A tryptophan gives this site its character. It sits on a strand beside a phenylalanine, with helix residues close by, and together they offer a binder a broad greasy surface bordered by acidic side chains. The target is a ParE-like toxin domain-containing protein from Bacteria, and the binder is a nanobody, a single antibody domain that reaches out with three loops: CDR1, CDR2 and CDR3. Every structure and every verdict below comes from computation; nothing here has been measured in a laboratory.

Target sequence: MRHFASPSYWECYERLPENIRNIANKNFKLLKTNPSLPSLHLKKVKRYYSVRIGMKYRALGIGIKEGILWFWIGTHSEYDKIISQIG

Starting nanobody: QVQLQESGGGLVQAGGSLRLSCAASGSPLSSFGAGWYRQAPGKEREFVAGIDILGRTGYADSVKGRFTISRDNAKNTVYLQMNSLKPEDTAVYYCAVARLLFGFGTLRRAGGYLYWGQGTQVTVSS

A model of the two together, with the target as the first chain:
Amino acid sequence: MRHFASPSYWECYERLPENIRNIANKNFKLLKTNPSLPSLHLKKVKRYYSVRIGMKYRALGIGIKEGILWFWIGTHSEYDKIISQIG
Amino acid sequence: QVQLQESGGGLVQAGGSLRLSCAASGSPLSSFGAGWYRQAPGKEREFVAGIDILGRTGYADSVKGRFTISRDNAKNTVYLQMNSLKPEDTAVYYCAVARLLFGFGTLRRAGGYLYWGQGTQVTVSS
């Protein structure tokens, strides 16, 4: 399973607090090596994937032929809004 | 596959207002970011305004405070309210969208949009 990040993901990533960016980097590395880790909370709904980034943040990806394209990272409240809108 | 149709352009006197609409068909706009671009004769296409999936907006400096982008996902339409129009706003205005688009930098990049409308002419007279 390959993982990619879109320009939209990186725009959202750069607005995060530094400590959250560090957790995101760690979790992305873990996704590549051990995606079943419970702390990642990797979920799939239809074509969308989500992972937990610390207590209050999430990342969203979309299934593509080559793997998962991560397109957003942000707060869990924003996550709920996005999922209701695109899901 | 998304089809976009702009409307609301026309001739208006300086100081006047117009509202442009961009109606989408083929897919719900709720999963898209959207932007308005314009092109005057002899000039390159330039960014005017953008709105991401979360409703966050960005504007070119030349229109900030005068133009407002908005969206109505129930009507599958993006709007550009243009107030205090100037002759320099004269251009063909284009709507553009891209799936799952977030952030100001991505809103400003014309190359990041997959679908474009055919354009609507706005002419501002002195």

Residues are numbered sequentially along each chain, not by an antibody scheme.

The tryptophan is the target's Trp72, next to Phe71. Ile62, Ile82 and Ile86 add to the greasy surface, while Glu11 and Glu14 supply negative charge. In the starting model, the binder's CDR3 does most of the work: Leu100 and Phe102 cover the greasy part, and Arg109 forms a salt bridge with Glu11. CDR2 adds Leu54, and CDR1 adds Ser30 and Ser31 near Gln85 and Ile86. Each trial changes two binder residues in the current lead, which at first is this starting design.

### Trial 1: positions 31 and 100

What happens when CDR1 gives up a small side chain and CDR3 takes on a ring, with S31G + L100Y? The pair is computed to be strongly unfavorable, and the current lead stands. Ser31 had packed against the target's Ile86, and Leu100 against Ile62, Phe71 and Ile86, with a backbone hydrogen bond to Ser8. The variant has no reliable predicted placement, so its new contacts can't be read. Tyr100 is bulkier and more polar than leucine, which may suit this greasy spot poorly.

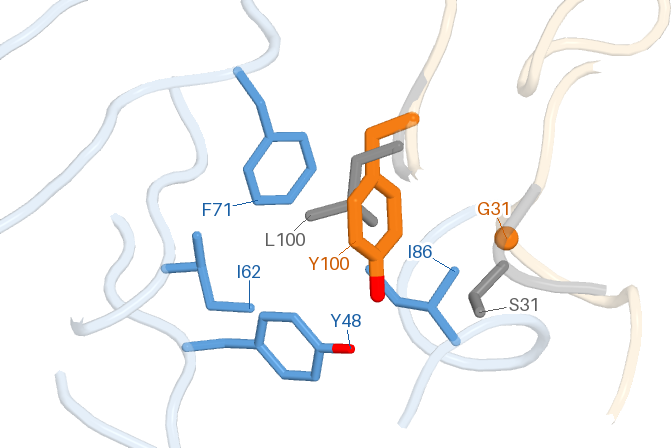
Close-up of S31G and L100Y, laid onto the earlier design's pose, with old side chains gray, new ones orange and the target's Tyr48, Ile62, Phe71 and Ile86 blue. Only one of the repeated predictions is pictured each time, with dashes for its possible hydrogen bonds; the discussion ignores those that don't recur across predictions.

### Trial 2: positions 100 and 102

Can the two greasy anchors of CDR3 tolerate polar groups, as in L100E + F102Y? Predicted affinity is far lower, so the lead is unchanged. Phe102 had been packing on the target's Ser8, Cys12, Phe71, Trp72 and Ile82, right beside the surface Leu100 covers. The model no longer places the binder with confidence. A likely contributor is Glu100, which brings a negative charge to a greasy surface, though the pair was only tested together.

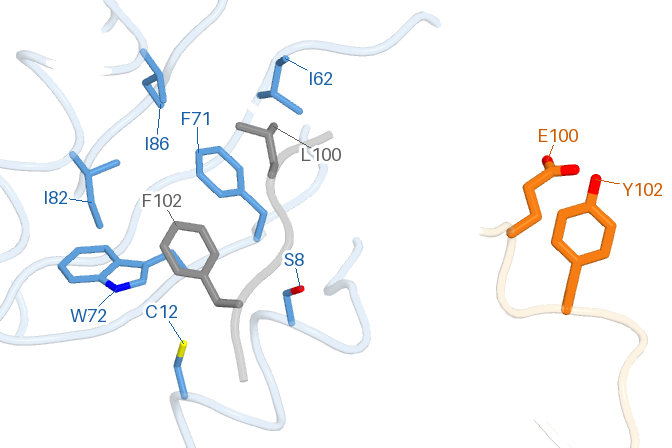
Close-up of L100E and F102Y, laid onto the earlier design's pose, with the target's Ser8, Cys12, Ile62, Phe71, Trp72, Ile82 and Ile86.

### Trial 3: positions 53 and 103

Does trimming CDR2 while filling out CDR3 help, with I53V + G103F? It brings a large predicted loss, and the current lead carries on. Ile53 had offered a backbone hydrogen bond to the target's Gln85, while Gly103 only grazed Glu11. Neither contact can be traced in the variant, whose pose is uncertain. Phenylalanine is far larger than glycine and may crowd the loop, but the mutations can't be separated.

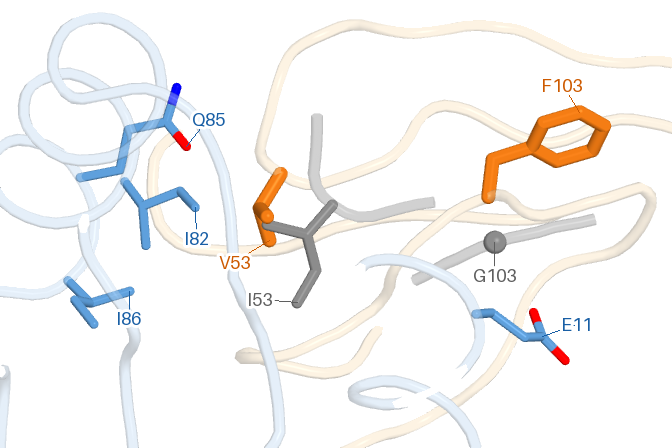
Close-up of I53V and G103F with the target's Glu11, Ile82, Gln85 and Ile86.

### Trial 4: positions 31 and 54

Would slightly more bulk in CDR1 and a ring in CDR2 improve the fit, with S31T + L54Y? The combination is computed to be highly unfavorable and is not kept. Leu54 had been resting on the target's Glu78, Lys81 and Ile82, and Ser31 on Ile86. With the mutations in place, the prediction loses its grip on where the binder sits. Tyr54 is larger than leucine, so it may not fit the same space.

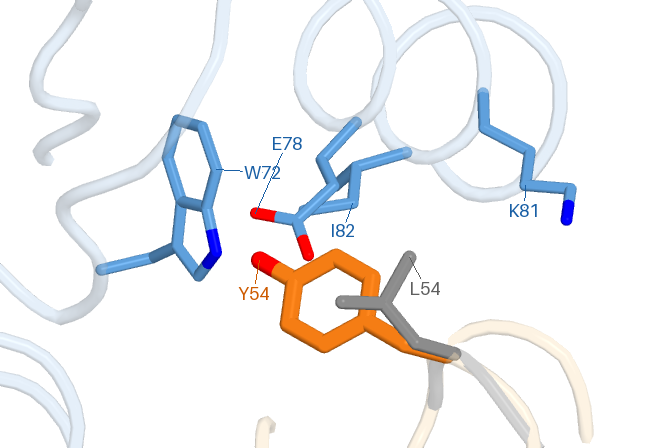
Close-up of L54Y, laid onto the earlier design's pose, with the target's Trp72, Glu78, Lys81 and Ile82.

### Trial 5: positions 102 and 104

Can a leucine stand in for the central phenylalanine if a tyrosine is added nearby, as in F102L + F104Y? Predicted affinity is lower, a plain loss rather than a large one, and the lead stays put. Here the pose is readable. Leu102 keeps the backbone hydrogen bond to the target's Ser8 and still packs on Phe71, Trp72 and Ile82, but it gives up packing on Ser8 and Cys12. Tyr104, where Phe104 had only brushed Glu11, now packs on Arg15. That new contact does not make up the difference, perhaps because leucine is smaller than phenylalanine and lacks its ring.

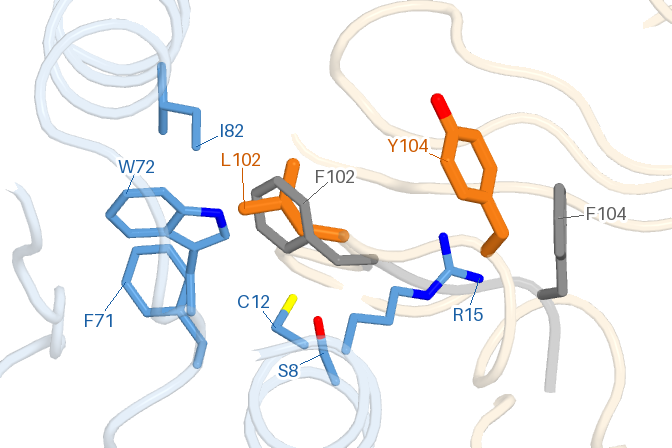
Close-up of F102L and F104Y with the target's Ser8, Cys12, Arg15, Phe71, Trp72 and Ile82.

### Trial 6: positions 102 and 109

What if CDR3 swaps its central ring for an acid and its arginine for a tyrosine, with F102E + R109Y? A large predicted loss follows, and neither mutation is carried forward. Phe102 had its broad greasy contact, and Arg109 its salt bridge with the target's Glu11. No trustworthy pose replaces them. A charged Glu102 is likely to sit badly against Phe71 and Trp72, although the loss of Arg109 may matter too.

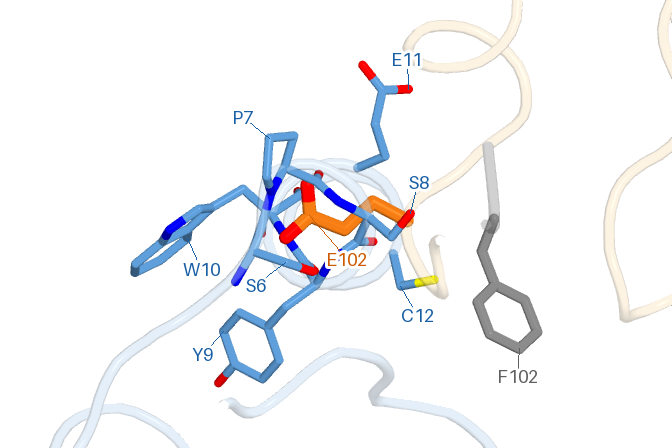
Close-up of F102E, laid onto the earlier design's pose, with the target's Ser6, Pro7, Ser8, Tyr9, Trp10, Glu11 and Cys12.

### Trial 7: positions 56 and 101

Arg56 in CDR2 sits near the target's Arg15, two positive charges side by side. Does removing one of them help, in R56T + L101F? The pair is computed to be very unfavorable, so the lead keeps both original residues. Leu101 had made only slight contact with Ser8, and the variant's placement is too uncertain to show what changed. Easing the like charges would be expected to help, so the contacts leave this result unexplained.

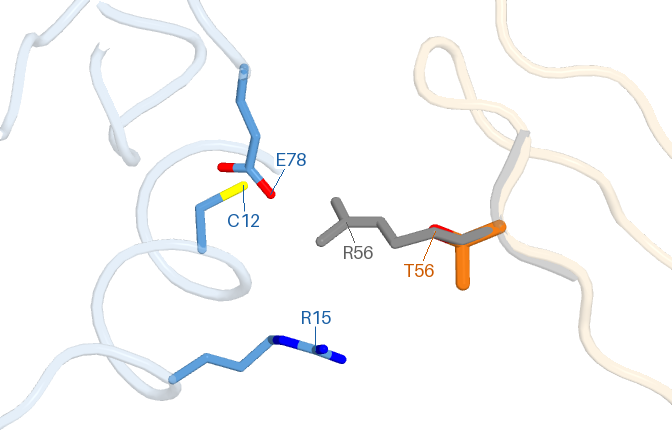
Close-up of R56T, laid onto the earlier design's pose, with the target's Cys12, Arg15 and Glu78.

### Trial 8: positions 102 and 106

Can the greasy bulk be moved along CDR3, from one position to another, with F102V + T106F? Predicted affinity falls steeply and the lead is retained. Phe102 had covered Trp72 and its neighbors, while Thr106 packed on the target's Pro7 and Glu11. Neither set of contacts can be followed into the variant, which lacks a dependable pose. Valine is much smaller than phenylalanine and probably leaves part of the greasy surface uncovered.

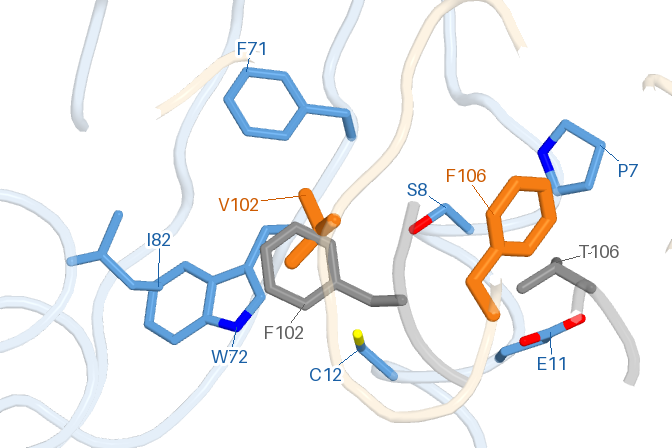
Close-up of F102V and T106F with the target's Pro7, Ser8, Glu11, Cys12, Phe71, Trp72 and Ile82.

### Trial 9: positions 100 and 105

Is a smaller greasy residue enough at 100 if a longer one is added at 105, as in L100V + G105M? The model computes a large loss, and the lead does not change. Leu100 had packed on the target's Ile62, Phe71 and Ile86, and Gly105 had made a backbone hydrogen bond to Glu11. The variant's pose is too unsure to say whether either survives. Val100 may simply be too small to fill leucine's place.

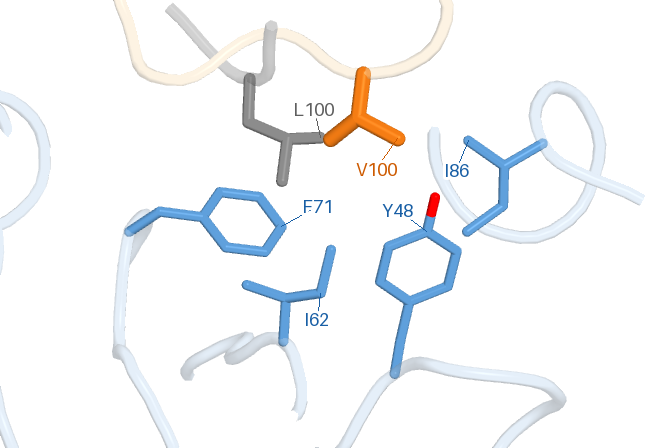
Close-up of L100V with the target's Tyr48, Ile62, Phe71 and Ile86.

### Trial 10: positions 56 and 104

If like charges face each other, why not reverse one? R56D + F104Y puts an acid near the target's Arg15. It is computed to be strongly unfavorable, and Arg56 and Phe104 remain in the lead. Before the change, Arg56 lay close to Arg15 and Phe104 lightly touched Glu11. Opposite charges should attract, yet the model finds no settled pose, and the known contacts do not say why.

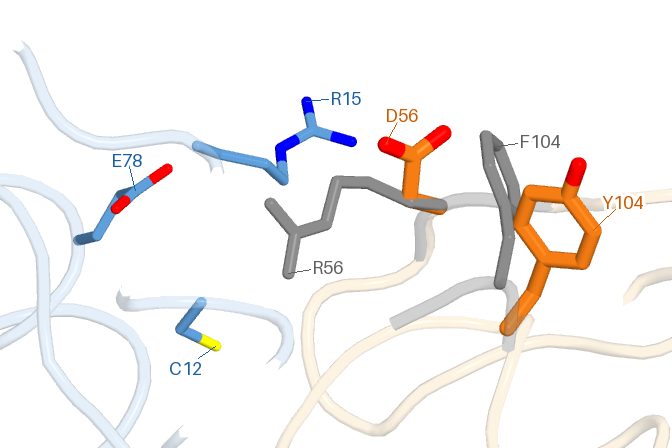
Close-up of R56D and F104Y, laid onto the earlier design's pose, with the target's Cys12, Arg15 and Glu78.

### Trial 11: positions 54 and 100

Will methionine, greasy and flexible, replace Leu100 when CDR2 also changes, with L54Y + L100M? A steep drop in predicted affinity is the answer, and both leucines stay. Leu54 had packed on the target's Glu78, Lys81 and Ile82, and Leu100 on Ile62, Phe71 and Ile86. Those contacts have no confident counterpart in the variant. Tyr54's extra size may again be a problem, but Met100 can't be judged alone.

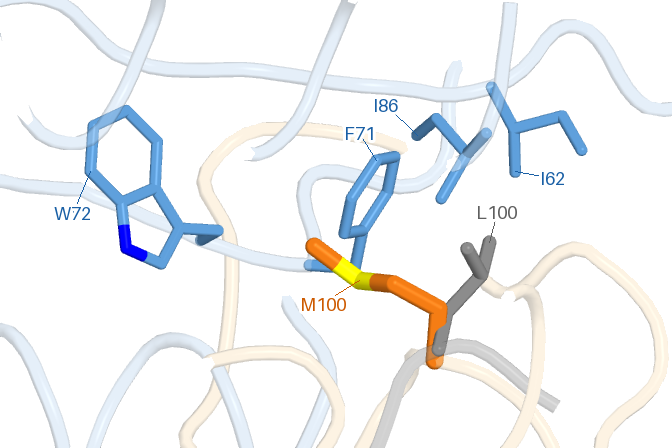
Close-up of L100M, laid onto the earlier design's pose, with the target's Ile62, Phe71, Trp72 and Ile86.

### Trial 12: positions 99 and 105

What does a positive charge do close to the target's acidic residues, in R99P + G105R? The pair is computed to be favorable, a plain gain, and both mutations enter the current lead. Gly105 had only its backbone hydrogen bond to Glu11. Arg105 keeps that bond, packs on Glu11 and adds a salt bridge with Glu14, while Thr106 gives up its packing on Glu11. The attraction between opposite charges plausibly helps. Residue 99 has no steady contact with the target before or after, so its share is unknown.

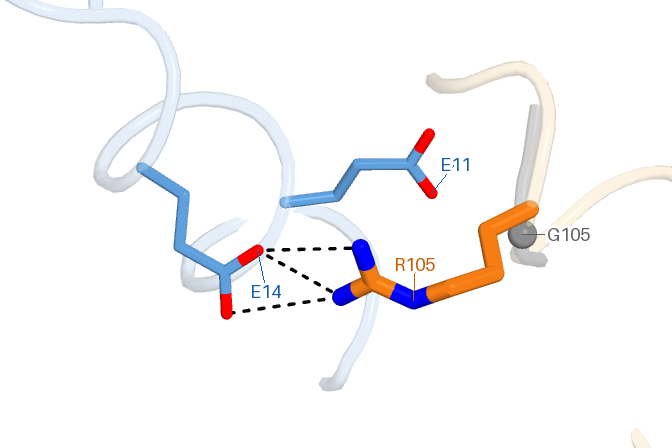
Close-up of G105R with the target's Glu11 and Glu14.

### Trial 13: positions 101 and 104

Can CDR3 shed greasy bulk where it hardly meets the target, with L101T + F104P? Predicted affinity is higher, again by a plain margin, and the lead now includes both. Thr101 touches Ser8 as lightly as Leu101 did. Phe104 had a backbone hydrogen bond to Glu11, and Pro104 keeps only faint contact with Glu11 and Arg15. Nearby, Thr106 gains packing on Ser8 as Phe102 loses it. This mixed exchange does not account for the gain.

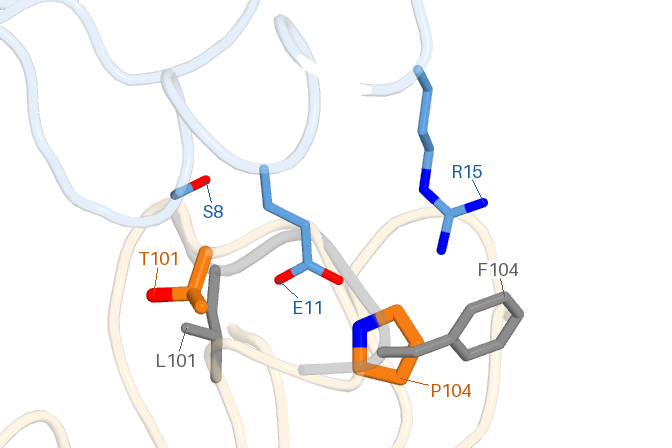
Close-up of L101T and F104P with the target's Ser8, Glu11 and Arg15.

### Trial 14: positions 28 and 58

Do residues away from the interface matter, as in P28K + G58A? The pair brings a plain predicted gain and joins the current lead. Neither Pro28 in CDR1 nor Gly58 in CDR2 had a steady contact with the target, and neither Lys28 nor Ala58 makes one. The one change seen is that Phe102 packs on Ser8 again. That is too little to explain the result or to divide the credit.

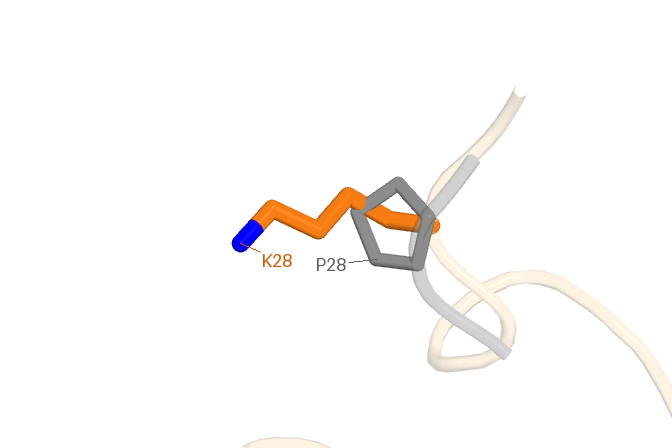
Close-up of P28K, with no target residue near enough to be drawn.

### Trial 15: positions 54 and 100

Can both leucines be trimmed at once in the improved design, with L54V + L100V? Predicted affinity is far lower, so the lead keeps them. In that lead, Leu54 packs on the target's Glu78, Lys81 and Ile82, and Leu100 now packs on Tyr48, Ile62 and Phe71. The variant offers no pose firm enough to compare. Valine is smaller than leucine, so both sites may be left underfilled.

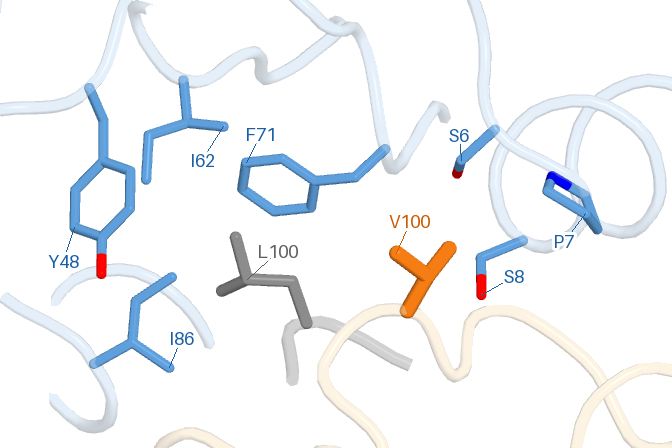
Close-up of L100V, laid onto the earlier design's pose, with the target's Ser6, Pro7, Ser8, Tyr48, Ile62, Phe71 and Ile86.

### Trial 16: positions 105 and 106

Does position 105 need its charge, or just its length? R105M + T106H tests this alongside a neighbor. The result is a large predicted loss, and the lead is untouched. Arg105 had its salt bridge with the target's Glu14 and its contacts with Glu11; Thr106 packed on Pro7 and Ser8 and hydrogen-bonded to Glu11. None of this can be confirmed in the variant. Methionine has no charge to offer Glu14, a probable handicap, though His106 may also contribute.

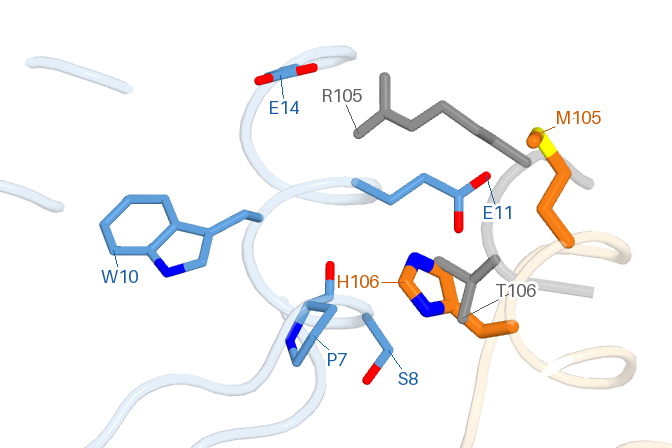
Close-up of R105M and T106H with the target's Pro7, Ser8, Trp10, Glu11 and Glu14.

### Trial 17: positions 102 and 105

Are close relatives good enough, with F102Y + R105K? They are computed to be strongly unfavorable together, and the lead holds. Phe102 had packed on the target's Ser8, Phe71, Trp72 and Ile82, and Arg105 had bridged to Glu14. The prediction does not settle on a new arrangement. Lysine keeps the positive charge, so charge alone can't explain the loss; the polar hydroxyl of Tyr102 on a greasy surface may contribute.

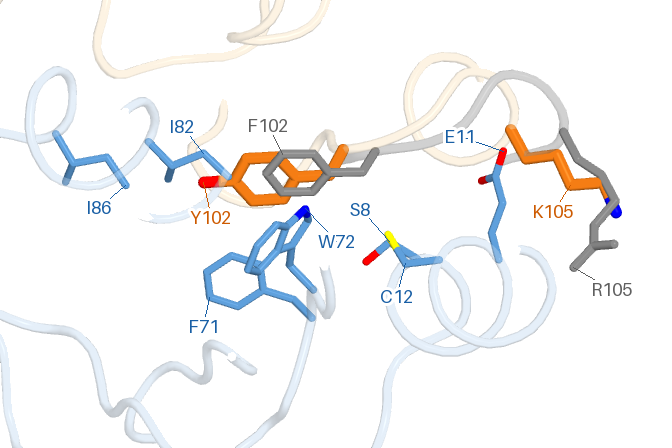
Close-up of F102Y and R105K with the target's Ser8, Glu11, Cys12, Phe71, Trp72, Ile82 and Ile86.

### The overall best

The best design is the lead set in trial 14, carrying P28K + G58A + R99P + L101T + F104P + G105R. Its predicted affinity is far higher than the starting design's, and its modelled interface is confident. Arg109 now packs on the target's Pro7, and its earlier salt bridge with Glu11 is no longer seen.

Final nanobody: QVQLQESGGGLVQAGGSLRLSCAASGSKLSSFGAGWYRQAPGKEREFVAGIDILGRTAYADSVKGRFTISRDNAKNTVYLQMNSLKPEDTAVYYCAVAPLTFGPRTLRRAGGYLYWGQGTQVTVSS

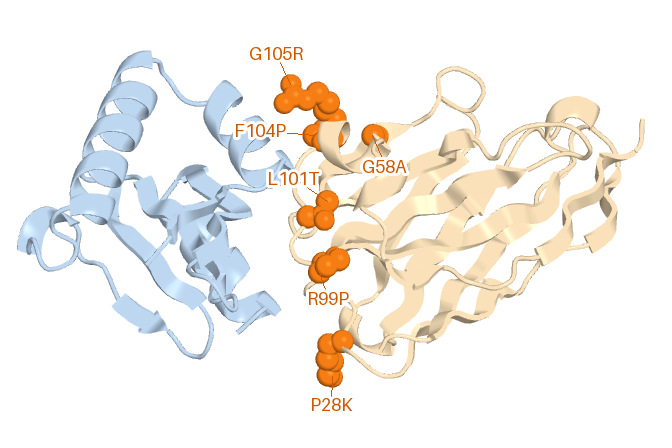
The whole final complex, with the target pale blue, the binder pale orange and the side chains that differ from the start shown as orange spheres.

### What this target wants from a binder

The predictions favor a greasy core in CDR3. Position 102 faces Phe71, Trp72 and Ile82 and is best left as phenylalanine: leucine, tyrosine, valine and glutamate all came with losses. Position 100 favors leucine over tyrosine, glutamate, valine or methionine, and position 54 in CDR2 favors leucine over tyrosine or valine. Each of these swaps was tested alongside another mutation, so the pattern is suggestive rather than proven.

Beside that core, the acidic Glu11 and Glu14 appear to welcome a positive charge. Arginine at 105 is the predicted choice, with methionine and lysine both appearing in unfavorable pairs. A small polar threonine at 106 also looks worth keeping over phenylalanine or histidine.

The predictions advise against acids or added polarity on the greasy surface, and against resizing the leucines that cover it. They also caution against easy charge arguments: neither threonine nor aspartate at 56 helped, despite Arg15 nearby. Finally, positions with little or no contact, such as 28, 58, 99, 101 and 104, can still be worth exploring, even when the contacts can't say why.